The target is the UPF0250 protein A3729_05590 from Gammaproteobacteria.

Target sequence: MSNSSAKGLSASSSEDEVKIEFPCDYPIKAIGSNNIDLKALVIETVKVHAPDLDENRVTLNESSKGTFVSVRFHIYATGEAQLKAIHEALMATGHIKMVI

Starting nanobody, numbered sequentially along the chain: QVQLQESGGGLVQPGGSLRLSCAASGFTIIFYNMSWVRQAPEKGLEWVSTIAGFVDTTYYKDSVKGRFTVSRDNAKNTLYLQMNSLKPEDAAQYYCARGLYLGDDGDEVTVDLRGQGTQVTVSS

Co-folded model of the target and the binder:
Amino acid sequence: MSNSSAKGLSASSSEDEVKIEFPCDYPIKAIGSNNIDLKALVIETVKVHAPDLDENRVTLNESSKGTFVSVRFHIYATGEAQLKAIHEALMATGHIKMVI
Amino acid sequence: QVQLQESGGGLVQPGGSLRLSCAASGFTIIFYNMSWVRQAPEKGLEWVSTIAGFVDTTYYKDSVKGRFTVSRDNAKNTLYLQMNSLKPEDAAQYYCARGLYLGDDGDEVTVDLRGQGTQVTVSS
């Protein structure tokens, strides 16, 4: 199964834009360099904006060459502003290539 | 019945511009990370750009930053790639993709779904 499954859904009239319904369980993957403890960095950064982050659901995979790591986590997302703040905070660390 | 169909490719001179379109049917693109990937002859699949699901955060391969812009029109369920200042090295078959998976090492590209692609040729 692809990890790109649809996230939180809501529907309105047939003419309206389909929007994500908050709050929802929201999976996120942060990809970054393997030159630091990226898992710890991600957890500490995300908890500022999502204090209820379940650290037991945080997983890490390393690239085959060890150049990059993926940190996967879930938050109970409360809105677009929170998600944008998390994206911006992760990118601002200077160690994250992509948040998807 | 889930489909992606790319269009807008063609022949341009170096420094020229093209806008690629990707019409999606059978699913709603705002809920997925949507990407552009490309493949030049005798080369592997290369990631170009991603727009994150429902948030408008965009990501670009370093070599295209400042020249390419990914966007989407949710009402038309269509993904776009505006390509400016095109270079010979940008020539490739371009694919719209759903469910981009960069392997954990970031050097292998796998996608859940892609279309047939559209060819971009830069004369030189």

All structures and binding outcomes here are computed rather than measured.

## Mutant 1: T57R and L102K

With T57R and L102K, predicted affinity for the target drops. In the starting design, our first baseline, Thr57 in CDR2 rests against the target's His87, while Leu102 in CDR3 grazes target Ile31 and Met98. The mutant cannot be placed reliably on the target, so the effect of each new positive charge is unclear.

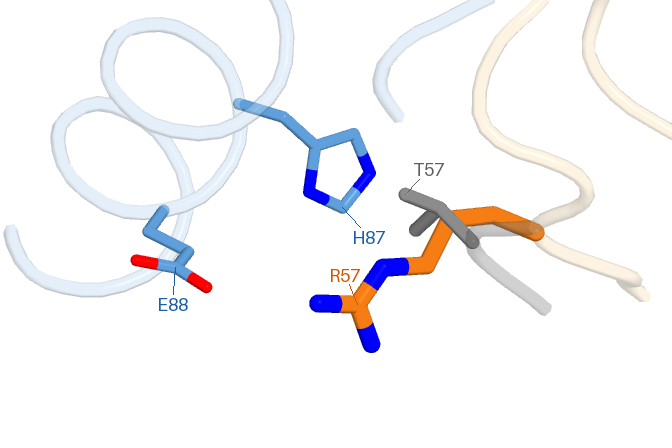
T57R near target His87 and Glu88, with the old side chain in gray, the new one in orange and target residues in blue. The close-ups each come from a single predicted structure, whose polar contacts are dashed; the text counts only contacts that most of the models share.

## Mutant 2: F31V, Y59Q and D104M

The binder with F31V, Y59Q and D104M is expected to bind less avidly than the baseline. Phe31 in CDR1 originally touches target Ala6, Leu9 and Val18, and Asp104 in CDR3 meets target Ser63. Tyr59 in CDR2 covers the target's Met91, Met98, Val99 and Ile100, hydrogen-bonding to the Val99 backbone. Glutamine may suit that greasy patch poorly, but there is no trustworthy mutant pose to check.

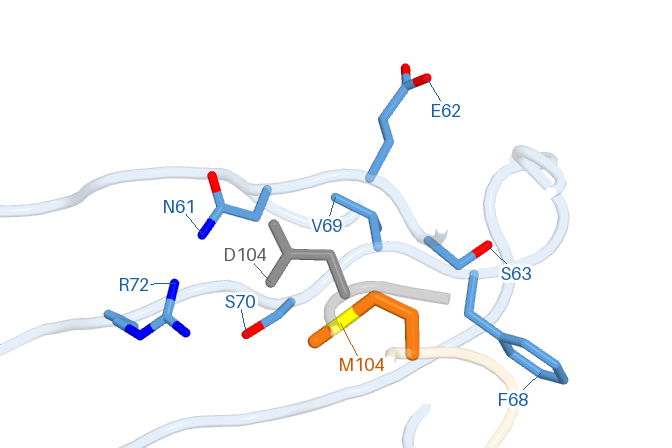
D104M with target Asn61, Glu62, Ser63, Phe68, Val69, Ser70 and Arg72.

## Mutant 3: G99H and D104Q

The model says G99H and D104Q weaken the interface. These CDR3 substitutions add bulk at Gly99, which skims target Ser4, and remove the charge of Asp104, beside target Ser63. The resulting pose is too uncertain to show which matters.

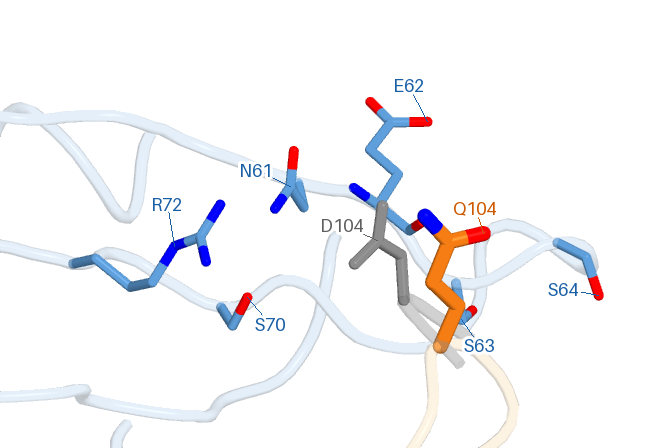
D104Q with target Asn61, Glu62, Ser63, Ser64, Ser70 and Arg72.

## Mutant 4: F54Y and D56K

Per the model, F54Y and D56K probably leave recognition about the same, so the baseline stays. Phe54 in CDR2 lies against target Lys7, Ile20 and Tyr26. In a shifted pose, tyrosine meets target Lys19, Ile20, Phe22 and Tyr26, and its backbone hydrogen-bonds to that Tyr26. Either ring seems to suit this largely hydrophobic patch. Binder position 56 makes no lasting contact with either charge.

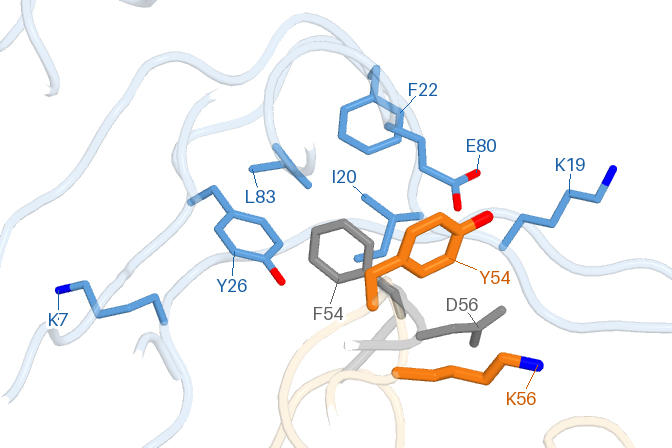
F54Y and D56K with target residues including Lys7, Lys19, Ile20, Phe22 and Tyr26.

## Mutant 5: Y59L

Were the binder to take on Y59L, the predicted result would be weaker binding. This lone substitution is enough to leave the pose unresolved. Leucine is hydrophobic too, so the patch around target Met98 probably needs more: tyrosine's shape, its hydrogen bond to the target's Val99 backbone, or both.

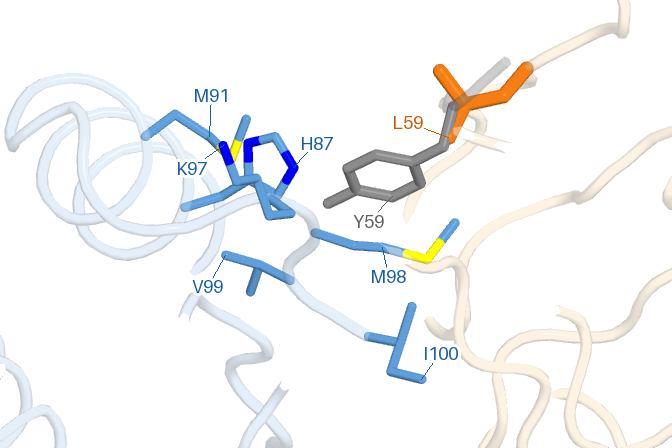
Y59L with target His87, Met91, Lys97, Met98, Val99 and Ile100.

## Mutant 6: F31M and Y59W

With F31M and Y59W, computed affinity falls, and no dependable pose emerges. Methionine replaces the binder's ring near target Val18. Tryptophan keeps binder position 59 aromatic but is bulkier and lacks the hydroxyl. That fits a preference for tyrosine, though F31M may contribute.

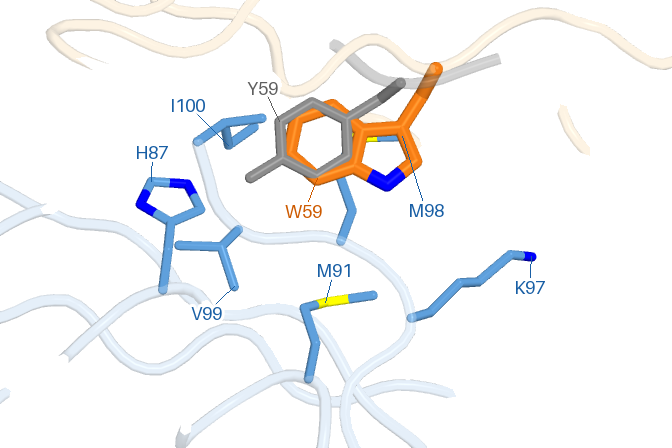
Y59W with target His87, Met91, Lys97, Met98, Val99 and Ile100.

## Mutant 7: I30Y, A52I and Y101D

The binder with I30Y, A52I and Y101D is predicted to bind far more avidly, and it becomes the baseline. In CDR1, Ile30 only brushes target Val18, whereas Tyr30 leans on target Glu80 and hydrogen-bonds to it. In CDR2, Ala52 has no stable partner, whereas Ile52 reaches target His87 and Ile100. In CDR3, Tyr101 hardly engages target Lys29 and Arg72, whereas Asp101 forms salt bridges with both.

The pose shifts too, and the binder's Leu102 backbone gains a hydrogen bond to target Lys29. Fuller packing and matched charges plausibly help, but the credit belongs to the set.

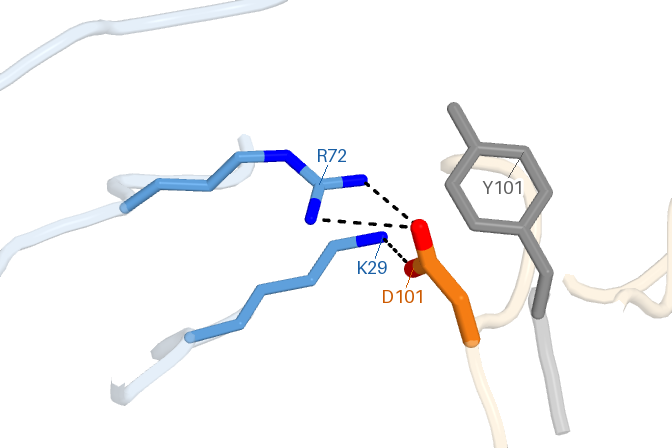
Y101D with target Lys29 and Arg72.

## Mutant 8: F31D

The model says F31D strengthens the interface, and it is carried forward. Binder Phe31 now sits against target Ile20. Aspartate keeps that contact and adds a hydrogen bond to Ile20's backbone, which a phenyl ring cannot make. Binder Gly26 and Thr28 also gain backbone-to-backbone hydrogen bonds with target Val18, suggesting that CDR1 lines up better along this target loop.

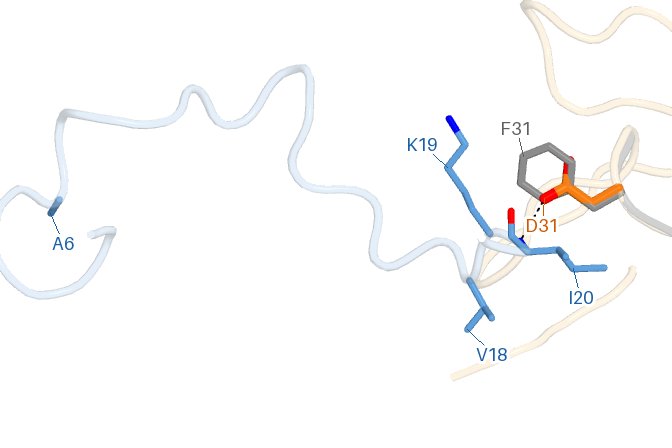
F31D with target Ala6, Val18, Lys19 and Ile20.

## Mutant 9: G26L, F27K and Y30V

Per the model, G26L, F27K and Y30V probably impair recognition. Binder Leu26 touches target Glu17 in place of glycine's backbone bond to target Val18. Binder Lys27 gives up phenylalanine's packing on that valine, and Val30 loses tyrosine's hold on target Glu80. The pose shifts and binder Thr28 loses its backbone bond too, so CDR1 appears broadly loosened.

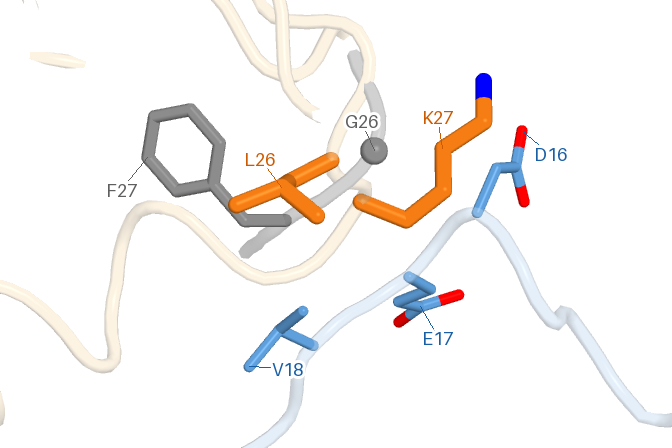
G26L and F27K with target Asp16, Glu17 and Val18.

## Mutant 10: T28V and F54L

Adopting T28V and F54L would be expected to reduce binding. Binder position 28 trades its backbone bond with target Val18 for contact with neighboring Glu17. Where binder Phe54 spans target Ile20, Phe22, Glu80 and Leu83, leucine meets only target Ile20 and Tyr26, leaving the helix behind. Either loss could explain the result.

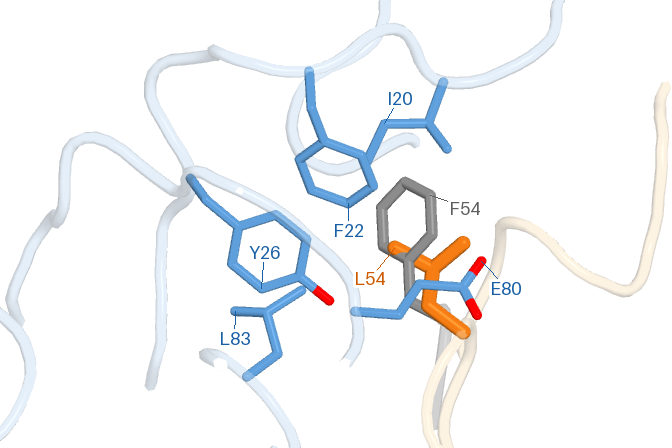
F54L with target Ile20, Phe22, Tyr26, Glu80 and Leu83.

## Mutant 11: Y32R and G53F

With Y32R and G53F, modelled affinity decreases. Binder Arg32 exchanges tyrosine's packing against target Ile20 for a salt bridge to target Glu17. Binder Phe53 presses on target Glu80, where glycine merely skimmed target Tyr26. The pose moves, however, breaking the hydrogen bonds from binder Gly26 to target Val18 and from binder Tyr30 to target Glu80. The new contacts apparently cost more than they bring.

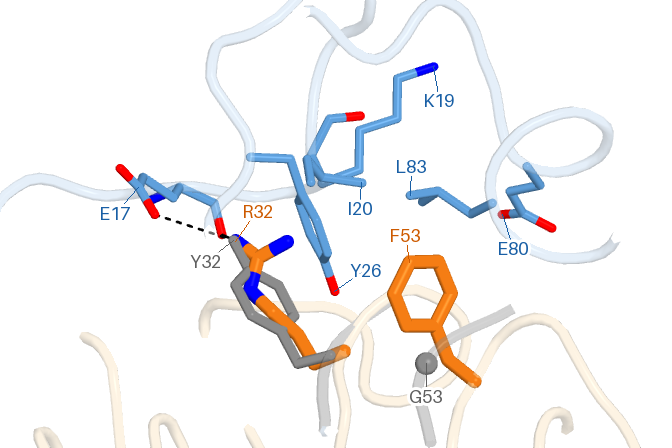
Y32R and G53F, with the old binder laid onto the new pose, near target Glu17, Lys19, Ile20, Tyr26, Glu80 and Leu83.

## Mutant 12: G26E and D104L

The binder with G26E and D104L is expected to bind more avidly, and it takes over as the baseline. Its Glu26 keeps glycine's backbone bond to target Val18. At binder position 104, aspartate's salt bridge to target Lys29 and hydrogen bond to target Ser70 disappear. Leucine instead nestles among the target's Ile31, Asn61, Glu62, Ser63, Phe68, Val69 and Ser70. This broad packing across the strands is the likelier source of the gain, although neither substitution is tested alone.

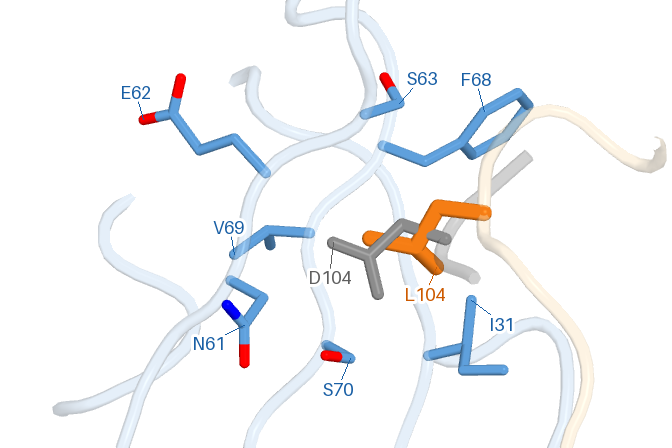
D104L with target Ile31, Asn61, Glu62, Ser63, Phe68, Val69 and Ser70.

## Mutant 13: E26D

The model says E26D leaves the interface about as strong, and the baseline keeps Glu26. Both acids bond to target Val18 through the backbone, which probably explains why shortening the side chain matters little.

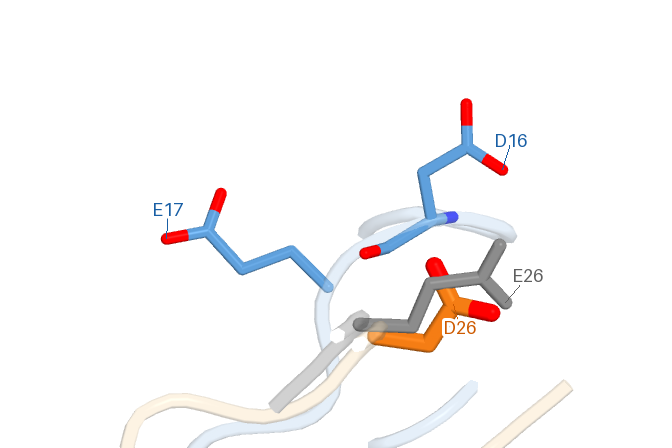
E26D with target Asp16 and Glu17.

## Mutant 14: F27L, I52Y and G99I

Per the model, F27L, I52Y and G99I probably impair recognition. Binder Leu27 still touches target Val18, while Ile99 loses glycine's faint contact with target Ser2. Binder Tyr52 retains isoleucine's contact with target Ile100 and adds target His87 and Val99. Elsewhere, binder Val55 leaves target Leu83, and binder Asp105 loses its hydrogen bonds to target Ser64. Added bulk may unsettle neighboring contacts, but no single cause stands out.

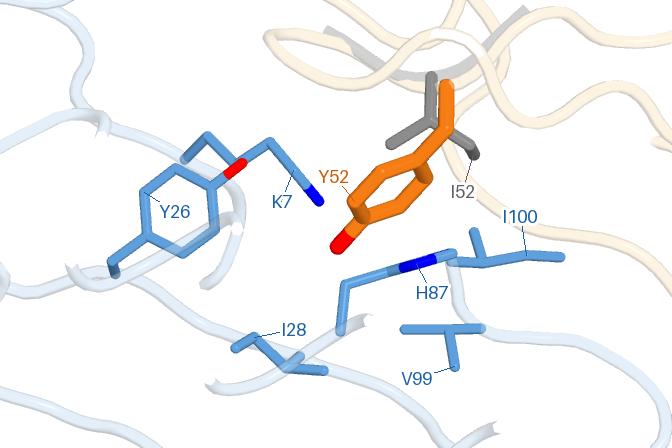
I52Y with target Lys7, Tyr26, Ile28, His87, Val99 and Ile100.

## Mutant 15: E26L, T28S and G99P

Were the binder to take on E26L, T28S and G99P, predicted binding would hardly change, so the baseline stands. Binder Leu26 and Ser28 preserve the backbone bonds to target Val18, suggesting that Leu26 alone does not explain mutant 9. Binder Pro99 finds no steady partner.

Binder Asp101 loses its salt bridges, while Leu102 gains contact with target Ile100 and binder Asp105 bonds to target Ser63 and Lys65. These CDR3 changes may offset one another.

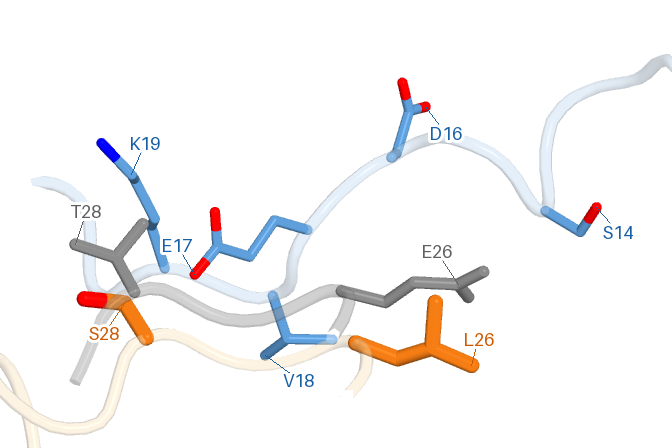
E26L and T28S with target Ser14, Asp16, Glu17, Val18 and Lys19.

## Mutant 16: T28V, F54Q and D105L

With T28V, F54Q and D105L, predicted affinity falls sharply. Binder Val28 touches target Glu17 but loses threonine's hydrogen bonds to it and to target Val18. Binder Gln54 puts a polar group against target Ile20, Phe22 and Leu83, dropping the ring's contacts with target Tyr26 and Glu80. Binder Leu105 abandons aspartate's hydrogen bonds to target Ser64 and lies against target Phe68 and Met98. Disturbing every CDR at once may explain the size of the drop.

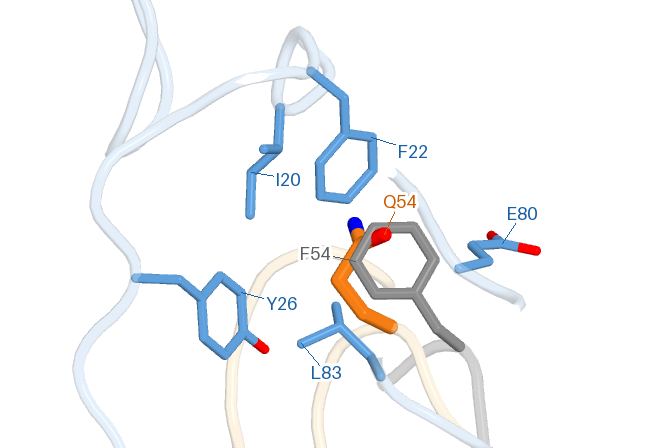
F54Q with target Ile20, Phe22, Tyr26, Glu80 and Leu83.

## Mutant 17: F27V

The binder with F27V is predicted to bind about as avidly as the baseline, which keeps Phe27. Valine still contacts target Val18, and the binder's Val2 and Tyr32 join it there. A smaller hydrophobic side chain seems sufficient.

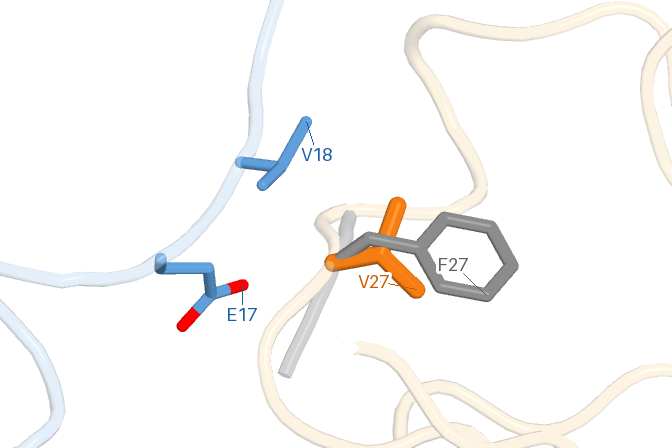
F27V with target Glu17 and Val18.

## Mutant 18: E26K and N33A

The model says E26K and N33A weaken the interface. In CDR1, Ala33 settles against target Ile100, which asparagine only grazed, but binder Lys26 loses the backbone bond to target Val18. The pose shifts, separating binder Phe27 from target Val18 and binder Phe54 from target Ile20. Lysine forms no salt bridge with the target's nearby Asp16 or Glu17, so opposite charges seem to offer little compensation here.

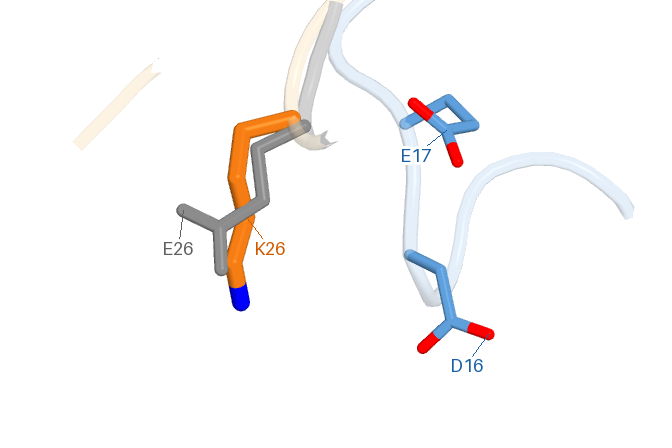
E26K, with the old binder laid onto the new pose, near target Asp16 and Glu17.

## What this target wants

The best design is mutant 12, predicted to bind far better than the start. It carries G26E, I30Y, F31D, A52I, Y101D and D104L.

Final sequence: QVQLQESGGGLVQPGGSLRLSCAASEFTIYDYNMSWVRQAPEKGLEWVSTIIGFVDTTYYKDSVKGRFTVSRDNAKNTLYLQMNSLKPEDAAQYYCARGLDLGLDGDEVTVDLRGQGTQVTVSS

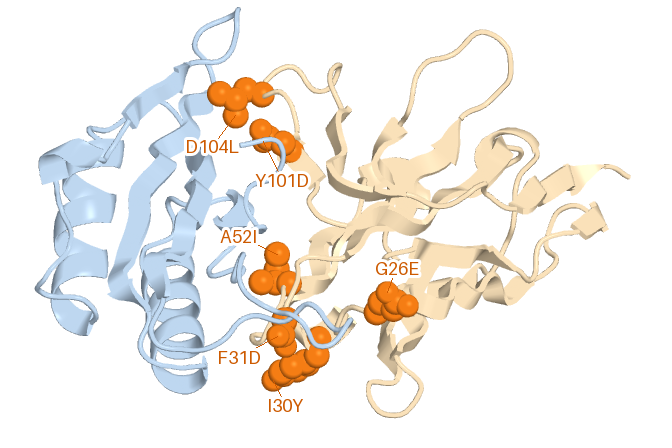
The whole final complex, with the target in pale blue, the binder in pale orange and side chains that differ from the start as orange spheres.

In CDR1, the predictions favor hydrogen bonds to the backbone of the target's Val18 to Ile20 loop. Binder positions 26 and 28 use their own backbones, and Asp31, the one improvement tested alone, uses its side chain. Position 26 can accept glutamate, aspartate or leucine, 27 a large or small hydrophobic residue, and 28 threonine or serine. Tyrosines at 30 and 32 engage target Glu80 and Ile20, respectively.

In CDR2, they favor aromatic and hydrophobic packing. That means a ring at 54 for the patch around target Ile20 and Phe22, isoleucine at 52 against target Ile100, and tyrosine at 59 beside target Met98 and Val99. Binder Val55 and Thr57 cover the target helix around His87.

In CDR3, the favored combination has leucine at 104 on the target's strands, aspartate at 105 bonding to target Ser64, and aspartate at 101 facing target Lys29 and Arg72, though those salt bridges appear replaceable.

The predictions argue most directly against replacing binder Tyr59. More tentatively, since these came in combinations, they disfavor lysine at 26 or 27, valine at 28 or 30, a non-aromatic residue at 54, and large rings at 52 or 53. New contacts generally look like a poor trade when they cost CDR1 its backbone pairing with the target.